Mutating a minibinder against a DUF1801 domain-containing protein

Target, a DUF1801 domain-containing protein from Boseongicola sp.: MVKYTAETPQAYLSELDEDWRKERLLAIRAIIQDTVPELSEGIAYGMLGFERDGSVFCHLNAQRAFVGLYLGDVARLDPDGELTSDLNVGKGCIRVRKSDDLDVLRTLIELKADLPDDTGGC

Starting binder, 94 residues: EKLKKSERKELAKEFAKELQEALEEIKKDRSTFGIEILYNYIYDAAEVFKEDDEDDEDEEEDLETYYEKFLEQVKNGEFSNAIKEFKKFLSAYA

Structure prediction before any mutation:
């Protein structure tokens, strides 16, 4: 199921099928929370949503064919494409597959955390 | 493993319902993020119905062409037509 009925993060996790998508989602969720512990976790669009100071930081969802990490414009984080060369980069997201390496995701999340959410300056 | 024909039809109905619900949310808040979510719903459907051992560049080009048409329909407020075309797109995979 792509769109979940959960109203809380804990309910969302309980709705997930017990397969590789849940394993990967939990690993990515842990990376997000470890890297940017000030994020507030909630539900938006039937997905896990992470916000900082009222601005959306990212979304995370177990879809049917992939786990979607919605970081916004990936080209802003990786303009040369070198970090994400082995990943499936979609519109506003990274489509994480069963065998993808997650280490690059930590780097991307760190880079996004250092960017201003809605402004061009620090 | 490959899906049975009855399972493909059930999944196609679920995808169409989920897309319709997402379109109603975008219609209300006009979020650019919502449009990205819709594209990835469409991509997810195409990947699920695509057989694992199929490697067809024409289908990826078809998805991008469909997405551009879909995006234009959504921007123009043609939501009923966008849903109708999405259901046709899914029928080719079911």

The starting binder laid its second helix across target strand residues M47, H59, Y70 and R95, and reached loops carrying Y45, Q63 to F66, N88 and K91. Its first helix met the target's R64 and N-terminus. Every structure and effect on binding described here came from computation, not experiment. Each trial was built on, and compared with, the best design so far, called the parent. Mutated positions always belong to the binder.

Trial 1. F to S at position 33 was paired with Y to W at position 43. F33 had rested against target Y45, H59 and Y70, while Y43 lay on F66 and R95 and hydrogen-bonded to N88. In the computational screen, the pair was predicted to weaken binding. No reliable pose emerged. Serine may have left an aromatic patch uncovered, or tryptophan may have been too bulky.

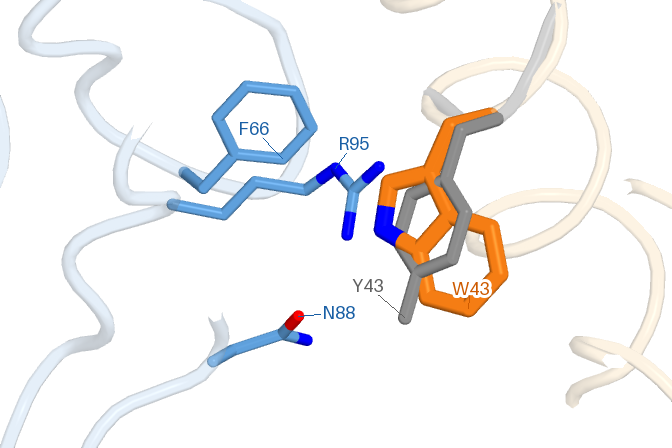
Y to W at position 43 beside target F66, N88 and R95, with the old side chain gray, the new one orange and target residues blue. The close-ups each come from a single predicted structure, whose polar contacts are dashed; only those that persist from model to model count as bonds in the text.

Trial 2. The mutations were E to L at position 25, D to E at 44, V to E at 48 and E to D at 64. Binder E25 and E64 had formed salt bridges with target K3 and K91, respectively. V48 had touched R64, and D44 had nestled against Q63, R64 and F66, hydrogen-bonding to the backbone of R64 and A65. With these changes, predicted affinity fell. The model could not place the binder with confidence. Lengthening D44 might have spoiled its backbone bonds, though any of the mutations could have contributed.

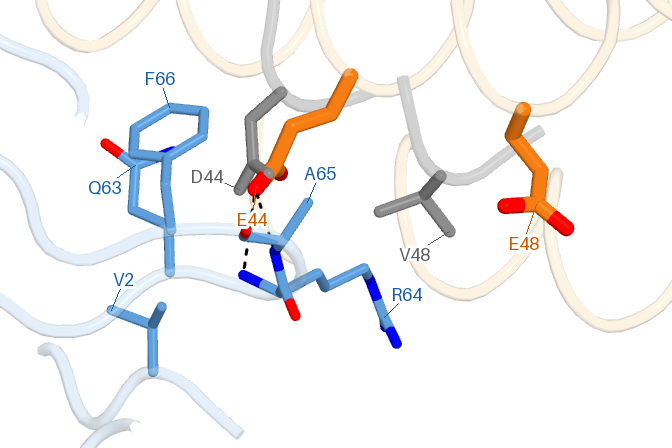
D to E at position 44 and V to E at 48, with target V2 and Q63 to F66.

Trial 3. Y to E at position 43 came with D to W at position 44, replacing the ring on target F66 and R95 and the acid bonded to the R64 and A65 backbone. Going by the prediction, the pair probably left the binder holding the target less tightly. Its docking was uncertain. Glutamate offers no aromatic face and tryptophan cannot accept hydrogen bonds as a carboxylate does, so either could have hurt.

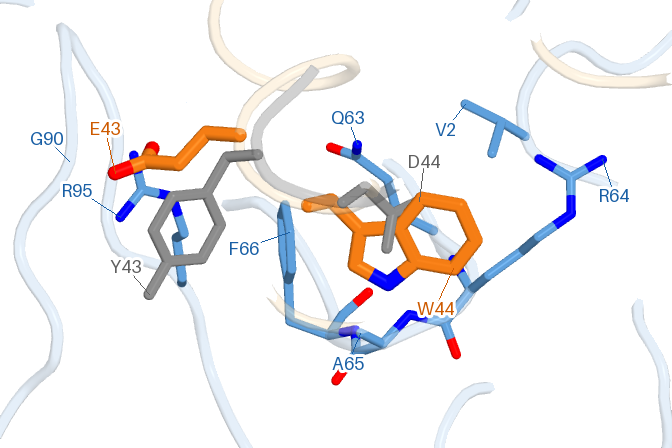
D to W at position 44 and Y to E at 43, laid onto the parent's pose, near target Q63 to F66 and R95.

Trial 4. D to Y at position 29 was combined with I to L at position 37. D29 had hydrogen-bonded to target Y45, and I37 had leaned on Y45 and M47. In this variant, predicted recognition of the target was poorer than in the parent. There was no dependable complex to inspect. Losing the short hydrogen-bond acceptor or changing the branching at 37 were both plausible causes.

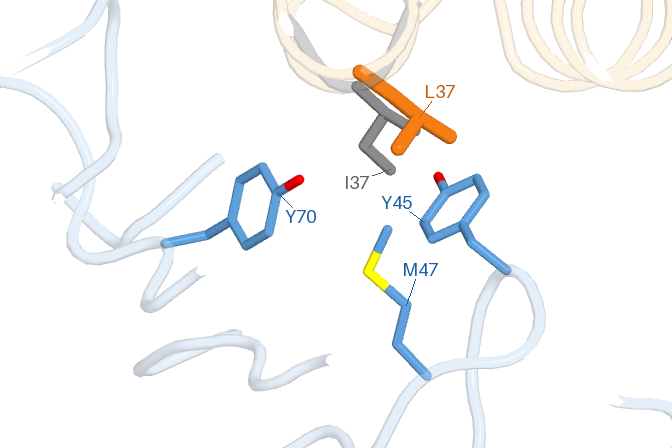
I to L at position 37, with target Y45, M47 and Y70.

Trial 5. This trial made E to H at position 14 and I to M at position 37. E14 had formed a salt bridge with target R64, and I37 had contacted Y45 and M47. The screen predicted weaker binding, and the binder's placement was unresolved. Histidine presumably gave up the charge pairing, and flexible methionine may have fitted less snugly than isoleucine.

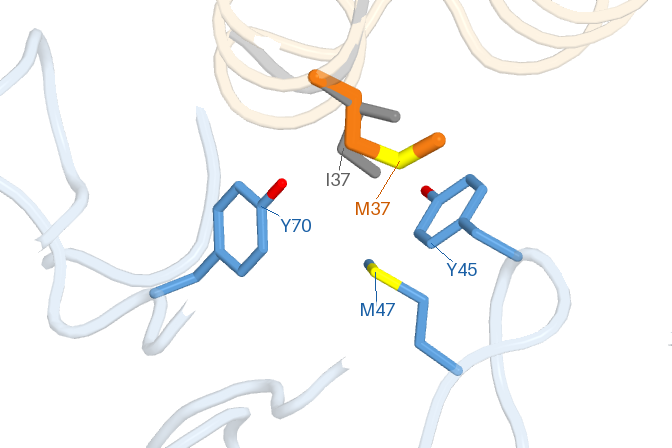
I to M at position 37, with target Y45, M47 and Y70.

Trial 6. The only mutation was D to T at position 44, the residue bonded to the backbone of target R64 and A65. With threonine there, computed affinity dropped. No trustworthy pose was found, but the loss belonged to this position alone. A neutral, branched side chain probably could not reproduce aspartate's hold on the loop.

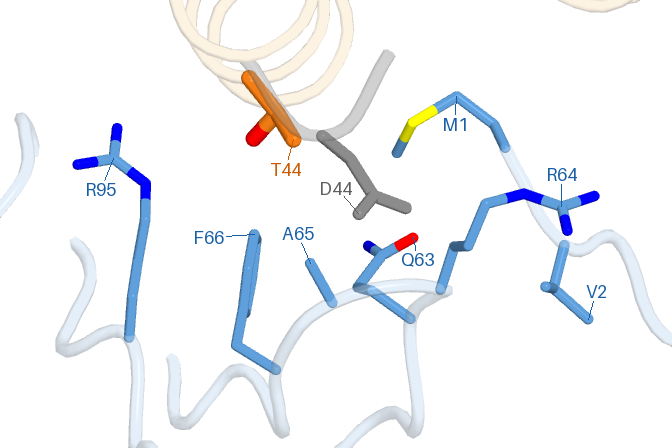
D to T at position 44, with target Q63 to F66 and R95.

Trial 7. F to H at position 33 changed the ring that lay against target Y45, H59 and Y70. The prediction was that histidine probably loosened binding. The binder had no well-defined position on the target. As with serine earlier, a polar side chain may have been a poor cover for this patch.

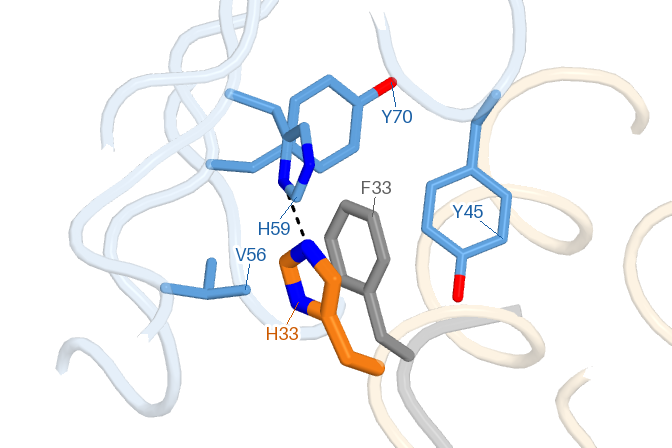
F to H at position 33, with target Y45, H59 and Y70.

Trial 8. F to L at position 33 replaced the same ring on target Y45, H59 and Y70. In the leucine variant, predicted recognition improved over the parent. L33 kept those partners and added C122. Binder E36 and I37 now reached Y70, and E36 also met C93, although the E25 salt bridge to K3 disappeared. A smaller but still hydrophobic side chain apparently let the helix settle closer. This design became the parent.

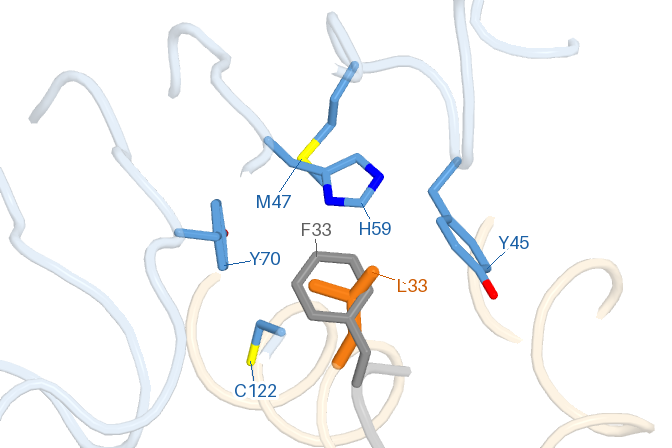
F to L at position 33, with target Y45, M47, H59, Y70 and C122.

Trial 9. E to L at position 25 was joined by N to W at position 40. In the current parent, E25 had lain against target Y45, and N40 had touched F66 and hydrogen-bonded to Y70 and R95. The screen predicted much weaker binding, with no convincing pose. Tryptophan was the likelier culprit, since it put a large ring where a small amide had made specific bonds, but it was never tested alone.

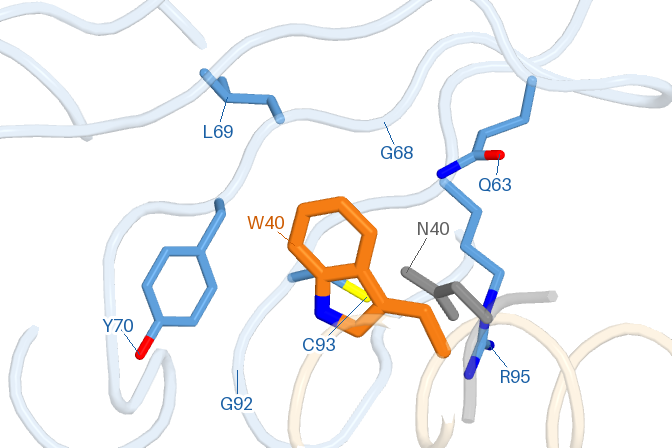
N to W at position 40, with target Q63, Y70, C93 and R95.

Trial 10. The mutations were Y to H at position 41 and Y to F at position 43. Y41 had only grazed target Q63, while Y43 had covered F66 and R95 and bonded to N88. With both, predicted affinity stayed about where it was. H41 likewise just brushed Q63. F43 kept the ring contacts without the N88 bond, and binder Y39 gained contact with R95. The ring at 43 therefore seemed to matter more than its hydroxyl. Neither mutation was kept from this trial.

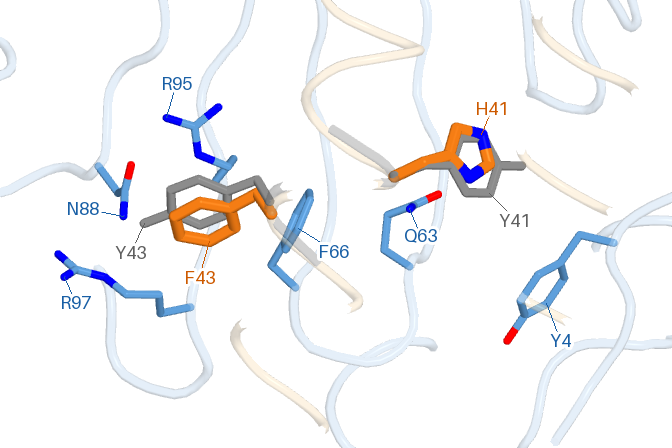
Y to F at position 43 and Y to H at 41, with target Y4, Q63, F66, N88 and R95.

Trial 11. This variant carried A to L at position 22, E to L at 25, Y to H at 41 and D to F at 56. A22 and D56 had made no lasting target contact, E25 had rested on Y45, and Y41 had skimmed Q63. As modelled, the set probably left the binder holding the target far more tightly. L22, L25 and H41 all gathered around target Y4, with H41 hydrogen-bonding to it and L25 also touching Y45. Binder E18 picked up Y4 and V2, E36 lost G92, and F56 stayed off the target. Enclosing Y4 was the likely gain. L25 and H41 had each appeared before without an improvement, so the combination may have mattered, and no single mutation could be credited. All four went into the new parent.

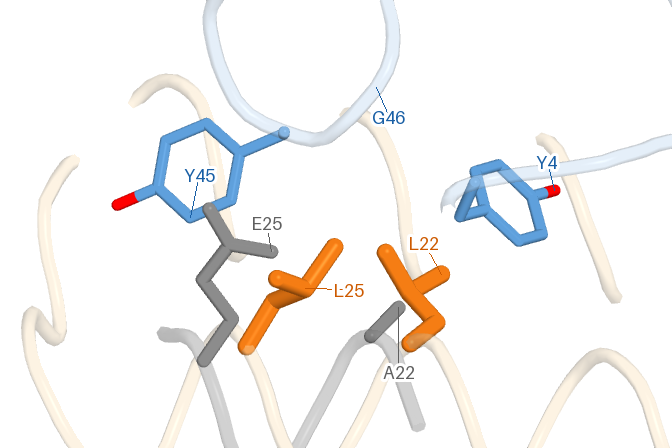
E to L at position 25 and A to L at 22, with target Y4, Y45 and G46.

Trial 12. D to N at position 44 was made alone. D44 had hydrogen-bonded to target Q63 and to the backbone of R64 and A65. In the asparagine variant, predicted recognition was far poorer than in the parent. N44 retained the A65 backbone bond but lost those to Q63 and R64, and binder H41 no longer sat snugly on Y4. Asparagine nearly matches aspartate in shape, so the loop apparently needed a charged group whose oxygens could both accept hydrogen bonds.

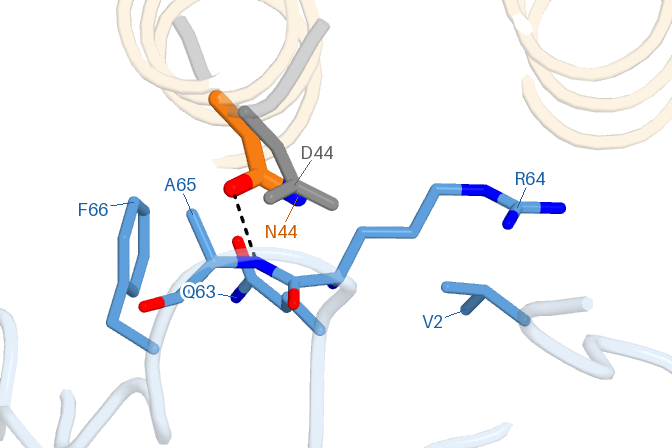
D to N at position 44, with target V2 and Q63 to F66.

Trial 13. The mutations were E to N at position 21, L to F at 25, D to N at 29 and I to R at 37. E21 had been at the fringe of target Y4 and T5, L25 had spanned Y4 and Y45, D29 had bonded to Y45, and I37 had lain on Y45, M47 and Y70. The screen predicted a large loss of binding. R37 hydrogen-bonded to Y4 and Q63 but left Y45 and Y70, and binder E18 lost V2. N29 held Y45 only through a backbone bond, while N21 and F25 changed little. New polar bonds probably did not repay putting a charge into a hydrophobic contact, though arginine's share was not isolated.

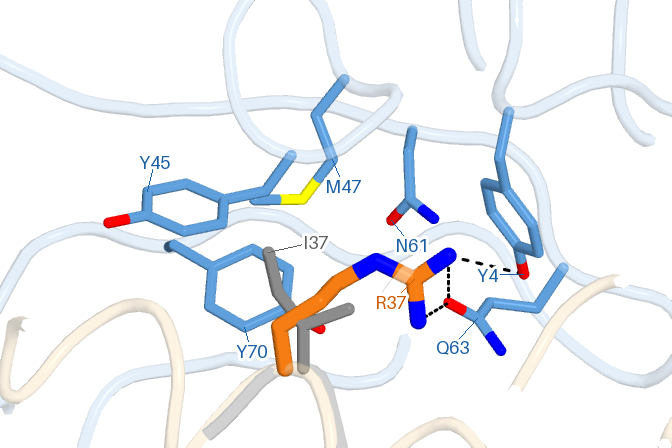
I to R at position 37, with target Y4, Y45, M47, Q63 and Y70.

Trial 14. F to Y at position 15 accompanied E to Q at position 60. F15 had rested on target R64, and E60 had made no consistent target contact. With this pair, predicted affinity rose. Y15 still lay on R64 and Q60 remained out of contact, so the contacts did not explain the gain. Both were carried into the new parent.

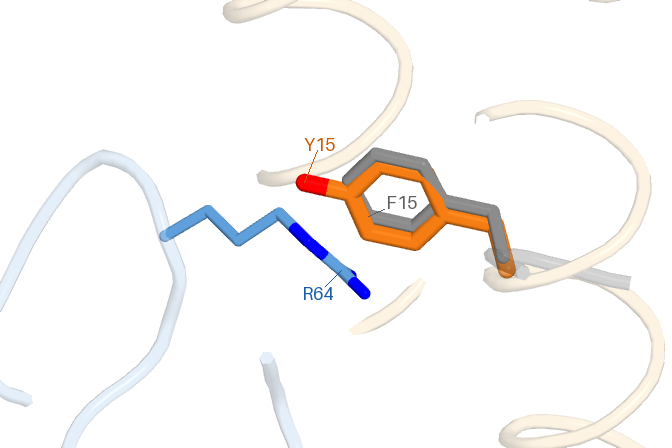
F to Y at position 15, with target R64.

Trial 15. The changes were D to E at position 29, T to K at 32, L to A at 33 and E to P at 47. D29 had bonded to target Y45, T32 had no regular partner, L33 had touched Y45, H59, Y70, G121 and C122, and E47 had touched A65. By the computed result, these probably left the binder much more loosely bound. A33 hardly reached Y45 and H59, and binder E36 shifted from Y70 and C93 toward G92. E29 kept a bond to Y45, K32 grazed C122, and P47 lost A65. Alanine likely underfilled the patch, and proline may also have disturbed the helix.

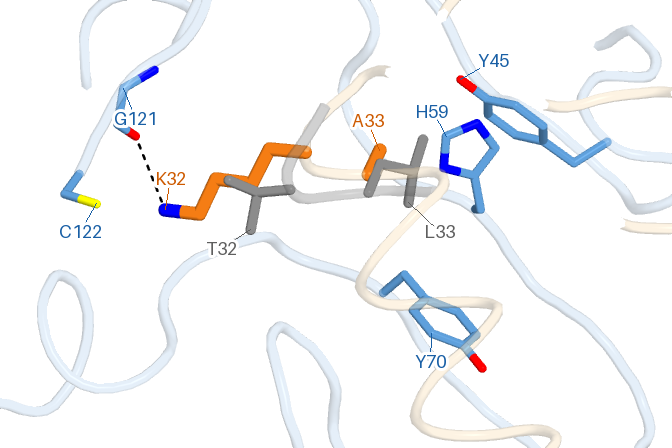
L to A at position 33 and T to K at 32, with target Y45, H59, Y70, G121 and C122.

Trial 16. This trial made E to D at position 18, E to Q at 21, L to F at 25 and E to V at 57. E18 had touched target V2 and Y4, bonded to the V2 backbone and formed a salt bridge with R64. E21 had brushed Y4 and T5, L25 had spanned Y4 and Y45, and E57 had no steady partner. In this variant, predicted recognition was poorer than in the parent. D18 kept only Y4, which Q21 also contacted, and V57 stayed away from the target. F25 kept only Y45, while binder I26 and D29 lost their packing there. Aspartate was probably too short to link V2 and R64, and phenylalanine may have crowded its neighbors.

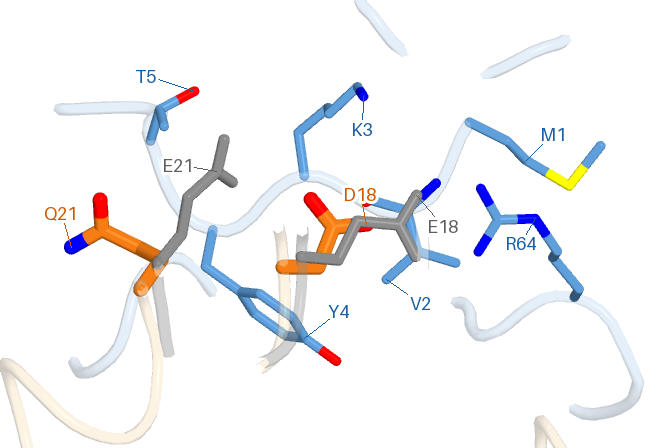
E to D at position 18 and E to Q at 21, with target M1 to T5 and R64.

The best design came from trial 14 and was predicted to bind far better than the start, in a confidently modelled complex. It carried Y15, L22, L25, L33, H41, F56 and Q60.

Final binder: EKLKKSERKELAKEYAKELQELLELIKKDRSTLGIEILYNHIYDAAEVFKEDDEDFEDEQEDLETYYEKFLEQVKNGEFSNAIKEFKKFLSAYA

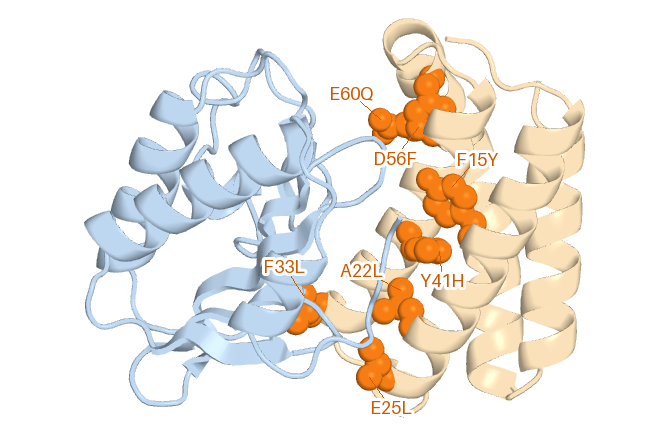
The whole final complex, with the target pale blue, the binder pale orange and side chains that differ from the start as orange spheres.

For this target, the predictions favored a medium-sized hydrophobic residue at binder position 33, over target Y45, H59 and Y70, and aspartate at 44, against the Q63 to F66 loop. Single mutations supported both: leucine beat phenylalanine and histidine at 33, and neither threonine nor asparagine could stand in at 44.

The remaining preferences came from combined mutations and were less certain. The predictions favored leucines at 22 and 25 with histidine at 41 around target Y4, isoleucine at 37 on Y45, M47 and Y70, and tyrosine or phenylalanine at 43 over F66 and R95. They also favored keeping binder E18 between target V2 and R64, D29 bonded to Y45, and N40 bonded to Y70 and R95. On this evidence, the things to avoid were polar or tiny residues at 33, any replacement of D44, a charge at 37, a shorter acid at 18, and tryptophan at 40 or 43.